# Fitting an antibody to a site of mixed charge and exposed hydrocarbon

This site on a DUF1259 domain-containing protein from Planomicrobium sp. CPCC 101110 poses a problem of mixed chemistry. A helix displays acidic, basic and hydrophobic side chains together, while neighbouring strands offer lysines and backbone hydrogen-bonding groups. A binder must cover the oily surface without stranding the charges around it.

The target sequence: MDVYTMNQMETIAEKVTFLLKANMILCEEKCILKKKRTISIHDGHVCINCQLNHHMSFERLQENGFAFNQAEILLLPEEFPTFAYALQDHQLPFPSTYRQSQGNHPHLIVFFIESIEPPDQFAERLSTALHTLEQCSTSHLS

The starting antibody Fv: VH: EVKLEESGGGLVQPGGSMKLSCVASGFDLDKYATNWVRQSPEKGLEWVAEILPSYLGGVTYYAESVKGRFTISSDKSKRSVYLQMNNLRAEDTGIYFCSLRKNFRNYWGQGTLVTVSS VL: QAVVTQESALTTSPGETVTLTCRSSTGAVADEYTVNWVQEKPDHLFTGLIGGTSKRVPGVPARFSGSLIGDKAALTITGAQTDDEAIYFCALSGTNYIVFGGGTKLTVL

All structures and changes in binding here come from computational prediction rather than measurement. Numbering runs sequentially along each chain, not by an antibody convention, and residues without a chain name are the target's. Each round makes two swaps in the incumbent, the best design so far.

## The helix face and its borders

Round 1 swaps heavy-chain Y to D at position 55 and F to R at position 104. The tyrosine rests against target K15; the phenylalanine lies across E10, A13, E14, T17 and M24, with a backbone hydrogen bond to E14. The predicted verdict is greatly reduced binding. No reliable placement emerges, suggesting that complementary charges cannot replace the packing of one or both rings.

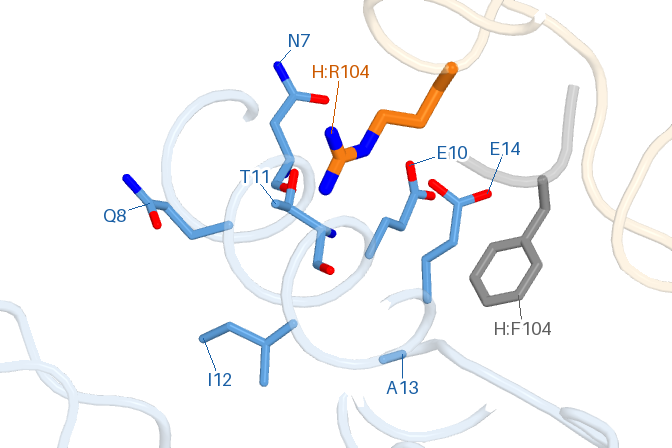
Heavy-chain F to R at position 104, overlaid on the earlier pose near target E10, A13 and E14, with the old side chain gray, the new one orange and the target blue. Throughout, dashed lines are the polar contacts of just the one model drawn; the text follows the consensus of the predictions, so the two can differ.

Round 2 swaps heavy-chain R to Q at position 101, which grazes target E14, and light-chain T to D at position 95, which meets K21 and A22. Against the incumbent, the variant is computed to bind better, and both swaps carry forward. Heavy-chain Q101 lies against E14 and hydrogen-bonds to it, while light-chain D95 keeps the K21 contact. The shorter amide may suit the distance to E14, though either swap could supply the gain.

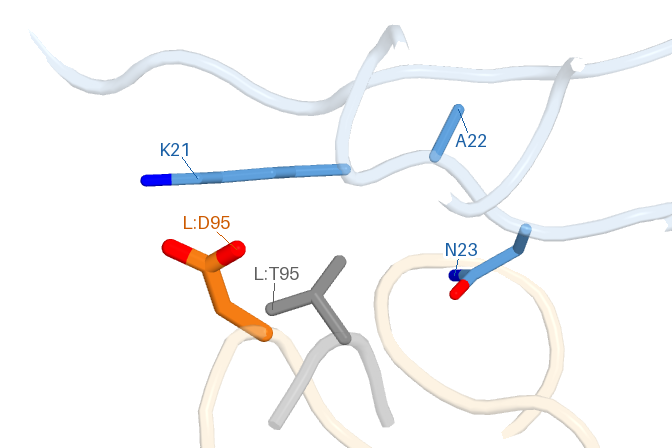
Light-chain T to D at position 95, beside target K21, A22 and N23.

Round 3 swaps heavy-chain L to Y at position 52, against target F18, and light-chain K to A at position 55. That lysine touches E10 and C27, forming a salt bridge to the first and a hydrogen bond to the backbone of the second. Following these swaps, the modelled complex is far less stable. The alanine loses hold of the target, and although the tyrosine reaches F18, the binder moves and other heavy-chain contacts with F18 and L19 disappear. Lost polar bonds and added bulk may both contribute.

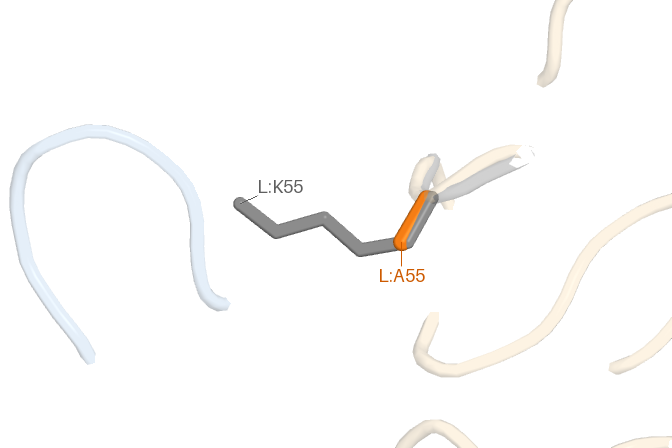
Light-chain K to A at position 55, with the old binder overlaid on the new pose and no target residue near enough to draw.

Round 4 swaps heavy-chain F to S at position 104, the ring spanning the helix and M24, and light-chain A to I at position 30, which brushes I25 and K34. In predicted binding, the pair makes the binder far inferior to the incumbent. The complex cannot be placed with confidence; serine would probably leave the ring's broad footprint uncovered.

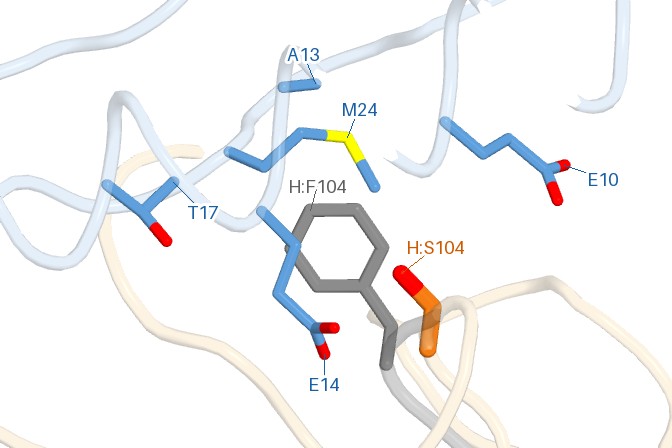
Heavy-chain F to S at position 104, overlaid on the earlier pose among target E10, A13, E14, T17 and M24.

## The strands and the F18 patch

Round 5 swaps light-chain E to F at position 32 and T to G at position 53. The glutamate pairs with target K36 and bonds through its backbone to N23; the threonine skims M24. The computed verdict is essentially unchanged binding, so the incumbent stays. The phenylalanine keeps the backbone bond and lies against K36 and Q51, while the glycine makes no lasting contact. Packing may compensate for the lost salt bridge.

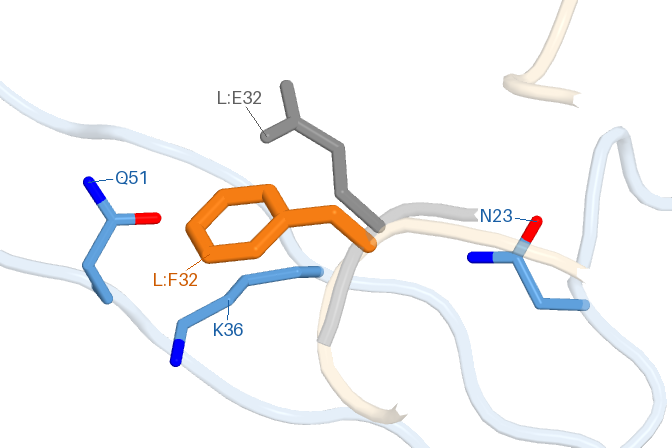
Light-chain E to F at position 32, beside target N23, K36 and Q51.

Round 6 swaps heavy-chain A to W at position 33 and L to M at position 56. Both original residues touch target F18, and the leucine also touches L19. The variant is predicted to bind worse than the incumbent. Both newcomers reach F18, the tryptophan adding E14 and the methionine trading L19 for K15. Contacts appear elsewhere too, but heavy-chain P53, Y55 and Q101 lose packing, so larger groups seem to displace an existing fit.

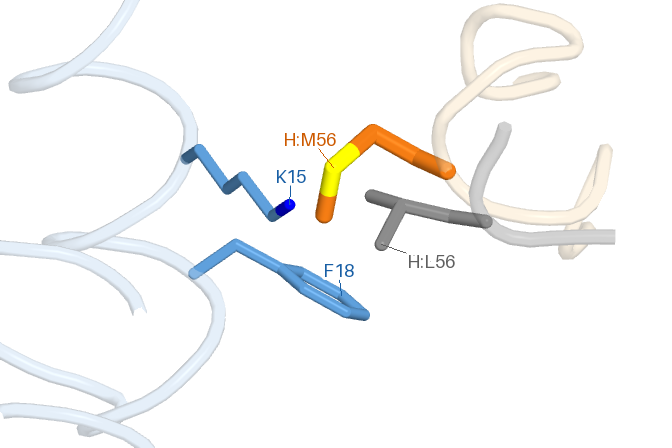
Heavy-chain L to M at position 56 near target K15 and F18, with the old binder overlaid on the new pose.

Round 7 swaps heavy-chain Y to F at position 55, against target K15, and R to N at position 105, the salt-bridge partner of E10. Following these swaps, the predicted complex is much less stable. No dependable arrangement is found. Losing the charge pair is a plausible cause, though the tyrosine hydroxyl may also matter.

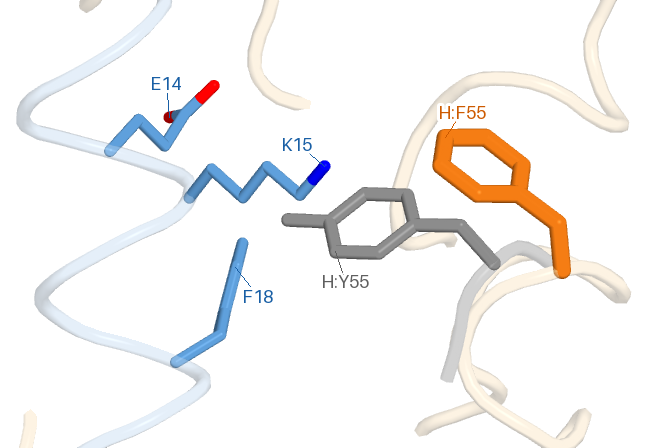
Heavy-chain Y to F at position 55, overlaid on the earlier pose near target E14, K15 and F18.

Round 8 swaps heavy-chain Y to I at position 32, which grazes target E14, and L to Y at position 52, against F18. The pair is expected to leave the binder inferior to the incumbent. Each new residue keeps its predecessor's contact, but the binder resettles, forming hydrogen bonds to E14 and T17 while losing some packing at F18 and K15. Both variants with this tyrosine move, suggesting that leucine fits the space better.

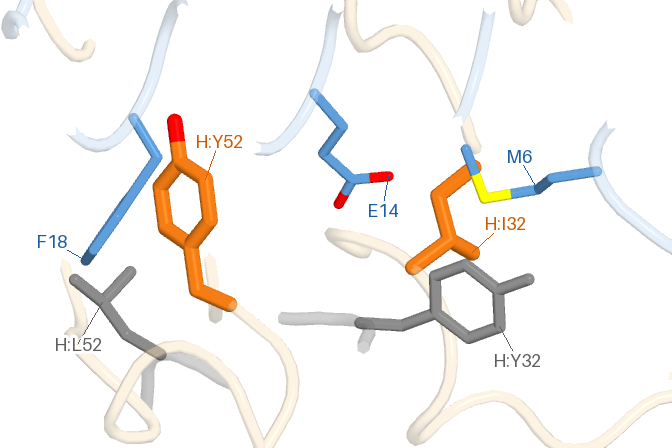
Heavy-chain L to Y at position 52 and Y to I at position 32, with target M6, E14 and F18.

Round 9 swaps heavy-chain Y to I at position 55, against target K15, and light-chain D to P at position 31, which pairs with K34. The modelled verdict is sharply reduced binding. The binder finds no convincing position. Proline removes a charge and constrains the loop, but every replacement of this tyrosine also belongs to a losing pair, so the cause is unresolved.

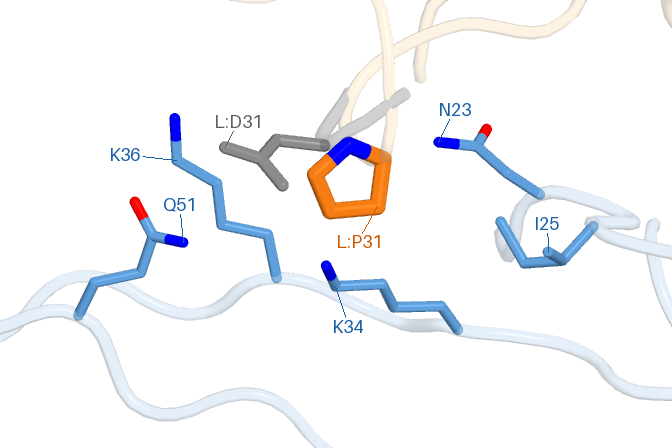
Light-chain D to P at position 31, overlaid on the earlier pose near target N23, K34 and K36.

## Around E10 and K21

Round 10 swaps light-chain K to R at position 55, bonded to target E10 and C27, and D to V at position 95, against K21. Predicted binding is about equivalent, and the incumbent stands. Arginine preserves the salt bridge and the bond to the C27 backbone, and also touches M6; valine still meets K21. Either basic residue apparently serves at the first position, and an acid seems unnecessary at the second.

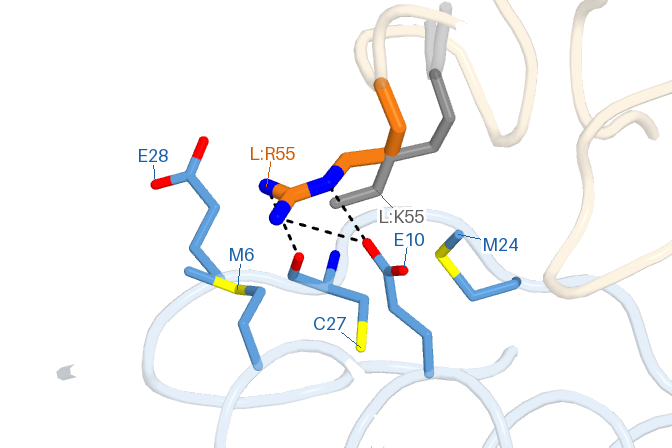
Light-chain K to R at position 55, near target M6, E10 and C27.

Round 11 swaps heavy-chain F to R at position 104, over the helix and M24, and light-chain S to T at position 93, which brushes N23. Following these swaps, the computed complex is far less stable. Its geometry is uncertain. A third large loss without the phenylalanine, each with a different companion swap, points strongly to that ring.

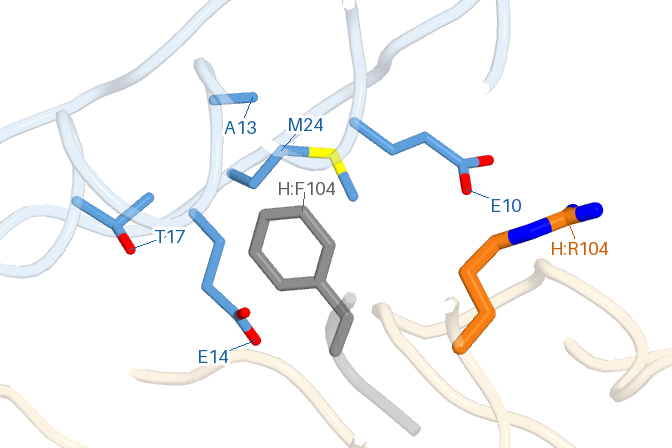
Heavy-chain F to R at position 104, overlaid on the earlier pose among target A13, E14, T17 and M24.

Round 12 swaps heavy-chain G to L at position 58, which has no persistent target contact, and light-chain D to P at position 95, against K21. In predicted binding the variant is superior, and it becomes the incumbent. Proline keeps the K21 contact, leucine gains none, and heavy-chain P53 leaves F18. The contacts do not explain the gain; stiffer loops are one possibility.

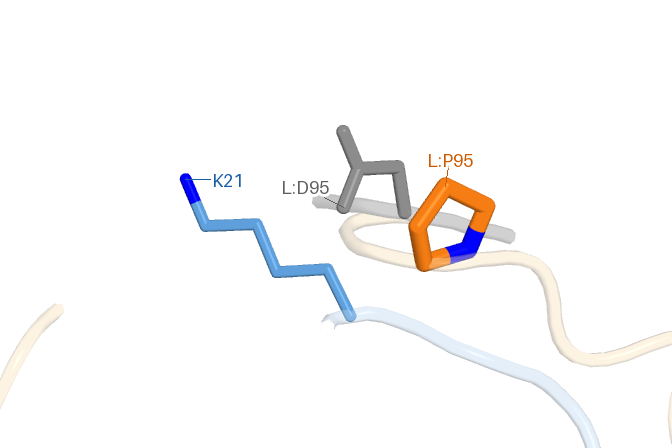
Light-chain D to P at position 95, beside target K21.

Round 13 swaps heavy-chain N to D at position 103 and light-chain D to R at position 31. The asparagine touches target E10 and hydrogen-bonds to T11 and, through its backbone, to E14; the aspartate pairs with K34. The predicted verdict is greatly reduced binding. No credible complex results, perhaps because each swap brings like charges together: acid near the glutamates, base near K34.

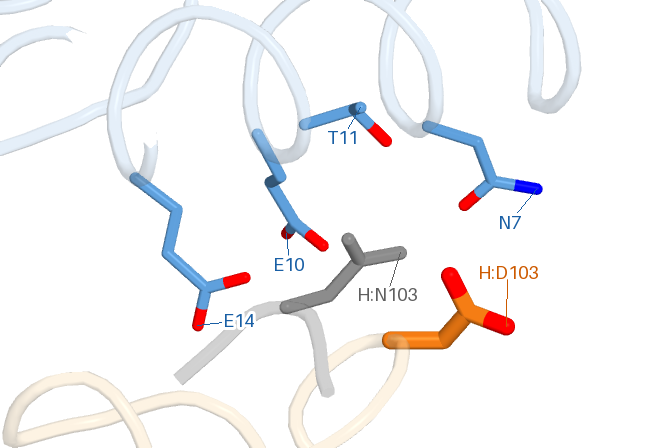
Heavy-chain N to D at position 103, overlaid on the earlier pose near target E10, T11 and E14.

## Around N23 and M24

Round 14 swaps light-chain A to L at position 30, whose backbone now bonds to target N23, and G to D at position 52, which skims M24. The variant is computed to bind far worse than the incumbent. Its placement is unreliable. Both swaps enlarge small residues, which may crowd the approach to the strand.

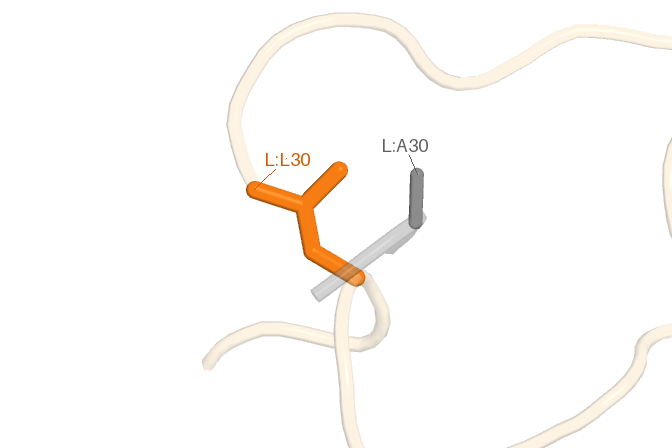
Light-chain A to L at position 30, with no target residue near enough to draw.

Round 15 swaps light-chain G to K at position 52, near target M24, and P to N at position 95, against K21. Following these swaps, the modelled complex is much less stable. Again no arrangement is trustworthy. Since both charges at light-chain position 52 accompany large losses, limited room seems a likelier cause than the sign of the charge.

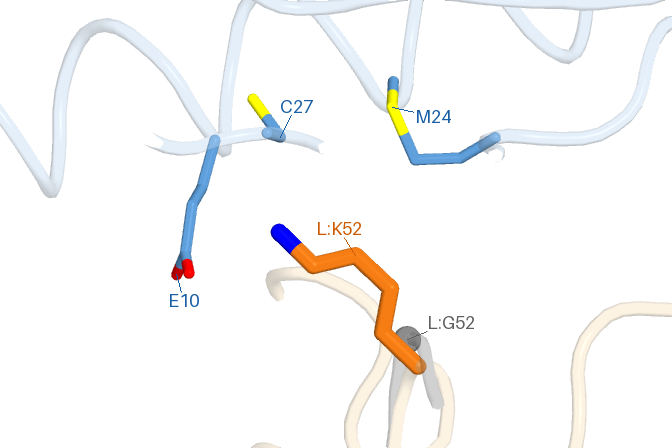
Light-chain G to K at position 52, near target E10, M24 and C27.

Round 16 swaps heavy-chain N to L at position 106 and light-chain S to K at position 93, neither of which holds a lasting target contact. The pair is expected to make the binder superior to the incumbent, and both swaps are kept. Neither newcomer engages the target steadily, so contacts leave the gain unexplained.

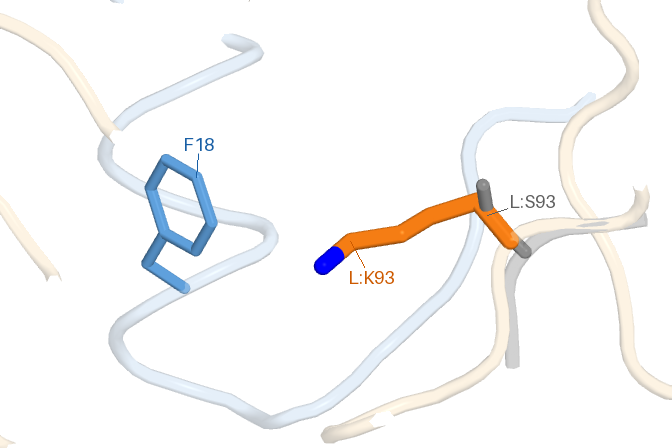
Light-chain S to K at position 93, with target F18.

Round 17 swaps light-chain T to I at position 34, which hydrogen-bonds to the backbone of target M24, and G to T at position 52, which grazes M24. The computed verdict is greatly reduced binding. Both newcomers press against M24, but the hydrogen bond is gone, as is the salt bridge from light-chain D31 to K34. Added bulk appears to disturb the polar fit, despite new backbone bonds nearby.

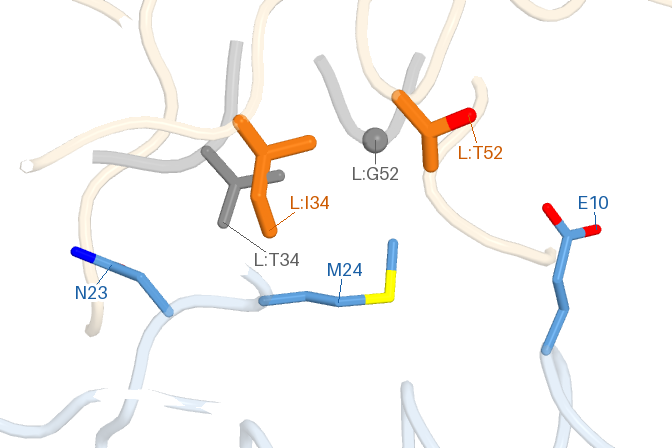
Light-chain T to I at position 34 and G to T at position 52, near target E10, N23 and M24.

## The whole interface

The best design comes from round 16 and is predicted to bind far better than the start, with a confidently modelled interface. Its changes are heavy-chain L58, Q101 and L106 and light-chain K93 and P95.

Its sequence: VH: EVKLEESGGGLVQPGGSMKLSCVASGFDLDKYATNWVRQSPEKGLEWVAEILPSYLGLVTYYAESVKGRFTISSDKSKRSVYLQMNNLRAEDTGIYFCSLQKNFRLYWGQGTLVTVSS VL: QAVVTQESALTTSPGETVTLTCRSSTGAVADEYTVNWVQEKPDHLFTGLIGGTSKRVPGVPARFSGSLIGDKAALTITGAQTDDEAIYFCALKGPNYIVFGGGTKLTVL

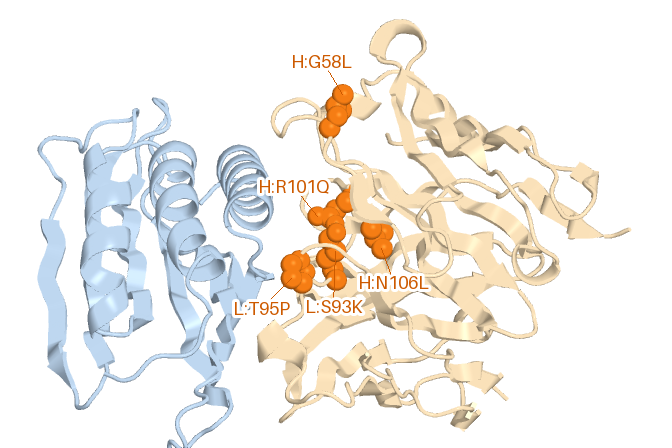
The final complex, with the target pale blue, the binder pale orange and the changed side chains as orange spheres.

Although paired swaps limit what can be assigned to any one residue, the predictions favor an aromatic anchor, heavy-chain F104, across the helix and target M24. They favor modest hydrophobic groups around F18, namely heavy-chain A33, L52 and L56, with heavy-chain Y55 against K15. Target E10 is best met by bases at heavy-chain 105 and light-chain 55, and T11 and E14 by the neutral amides of heavy-chain N103 and Q101. Along the strands, the predictions favor light-chain D31 opposite K34, the hydroxyl of light-chain T34 at the M24 backbone, and small residues at light-chain 30 and 52. Light-chain positions 32 and 95 appear more permissive. They disfavor replacing the anchor with a polar group, facing like charges, and adding bulk at the cost of established hydrogen bonds and packing.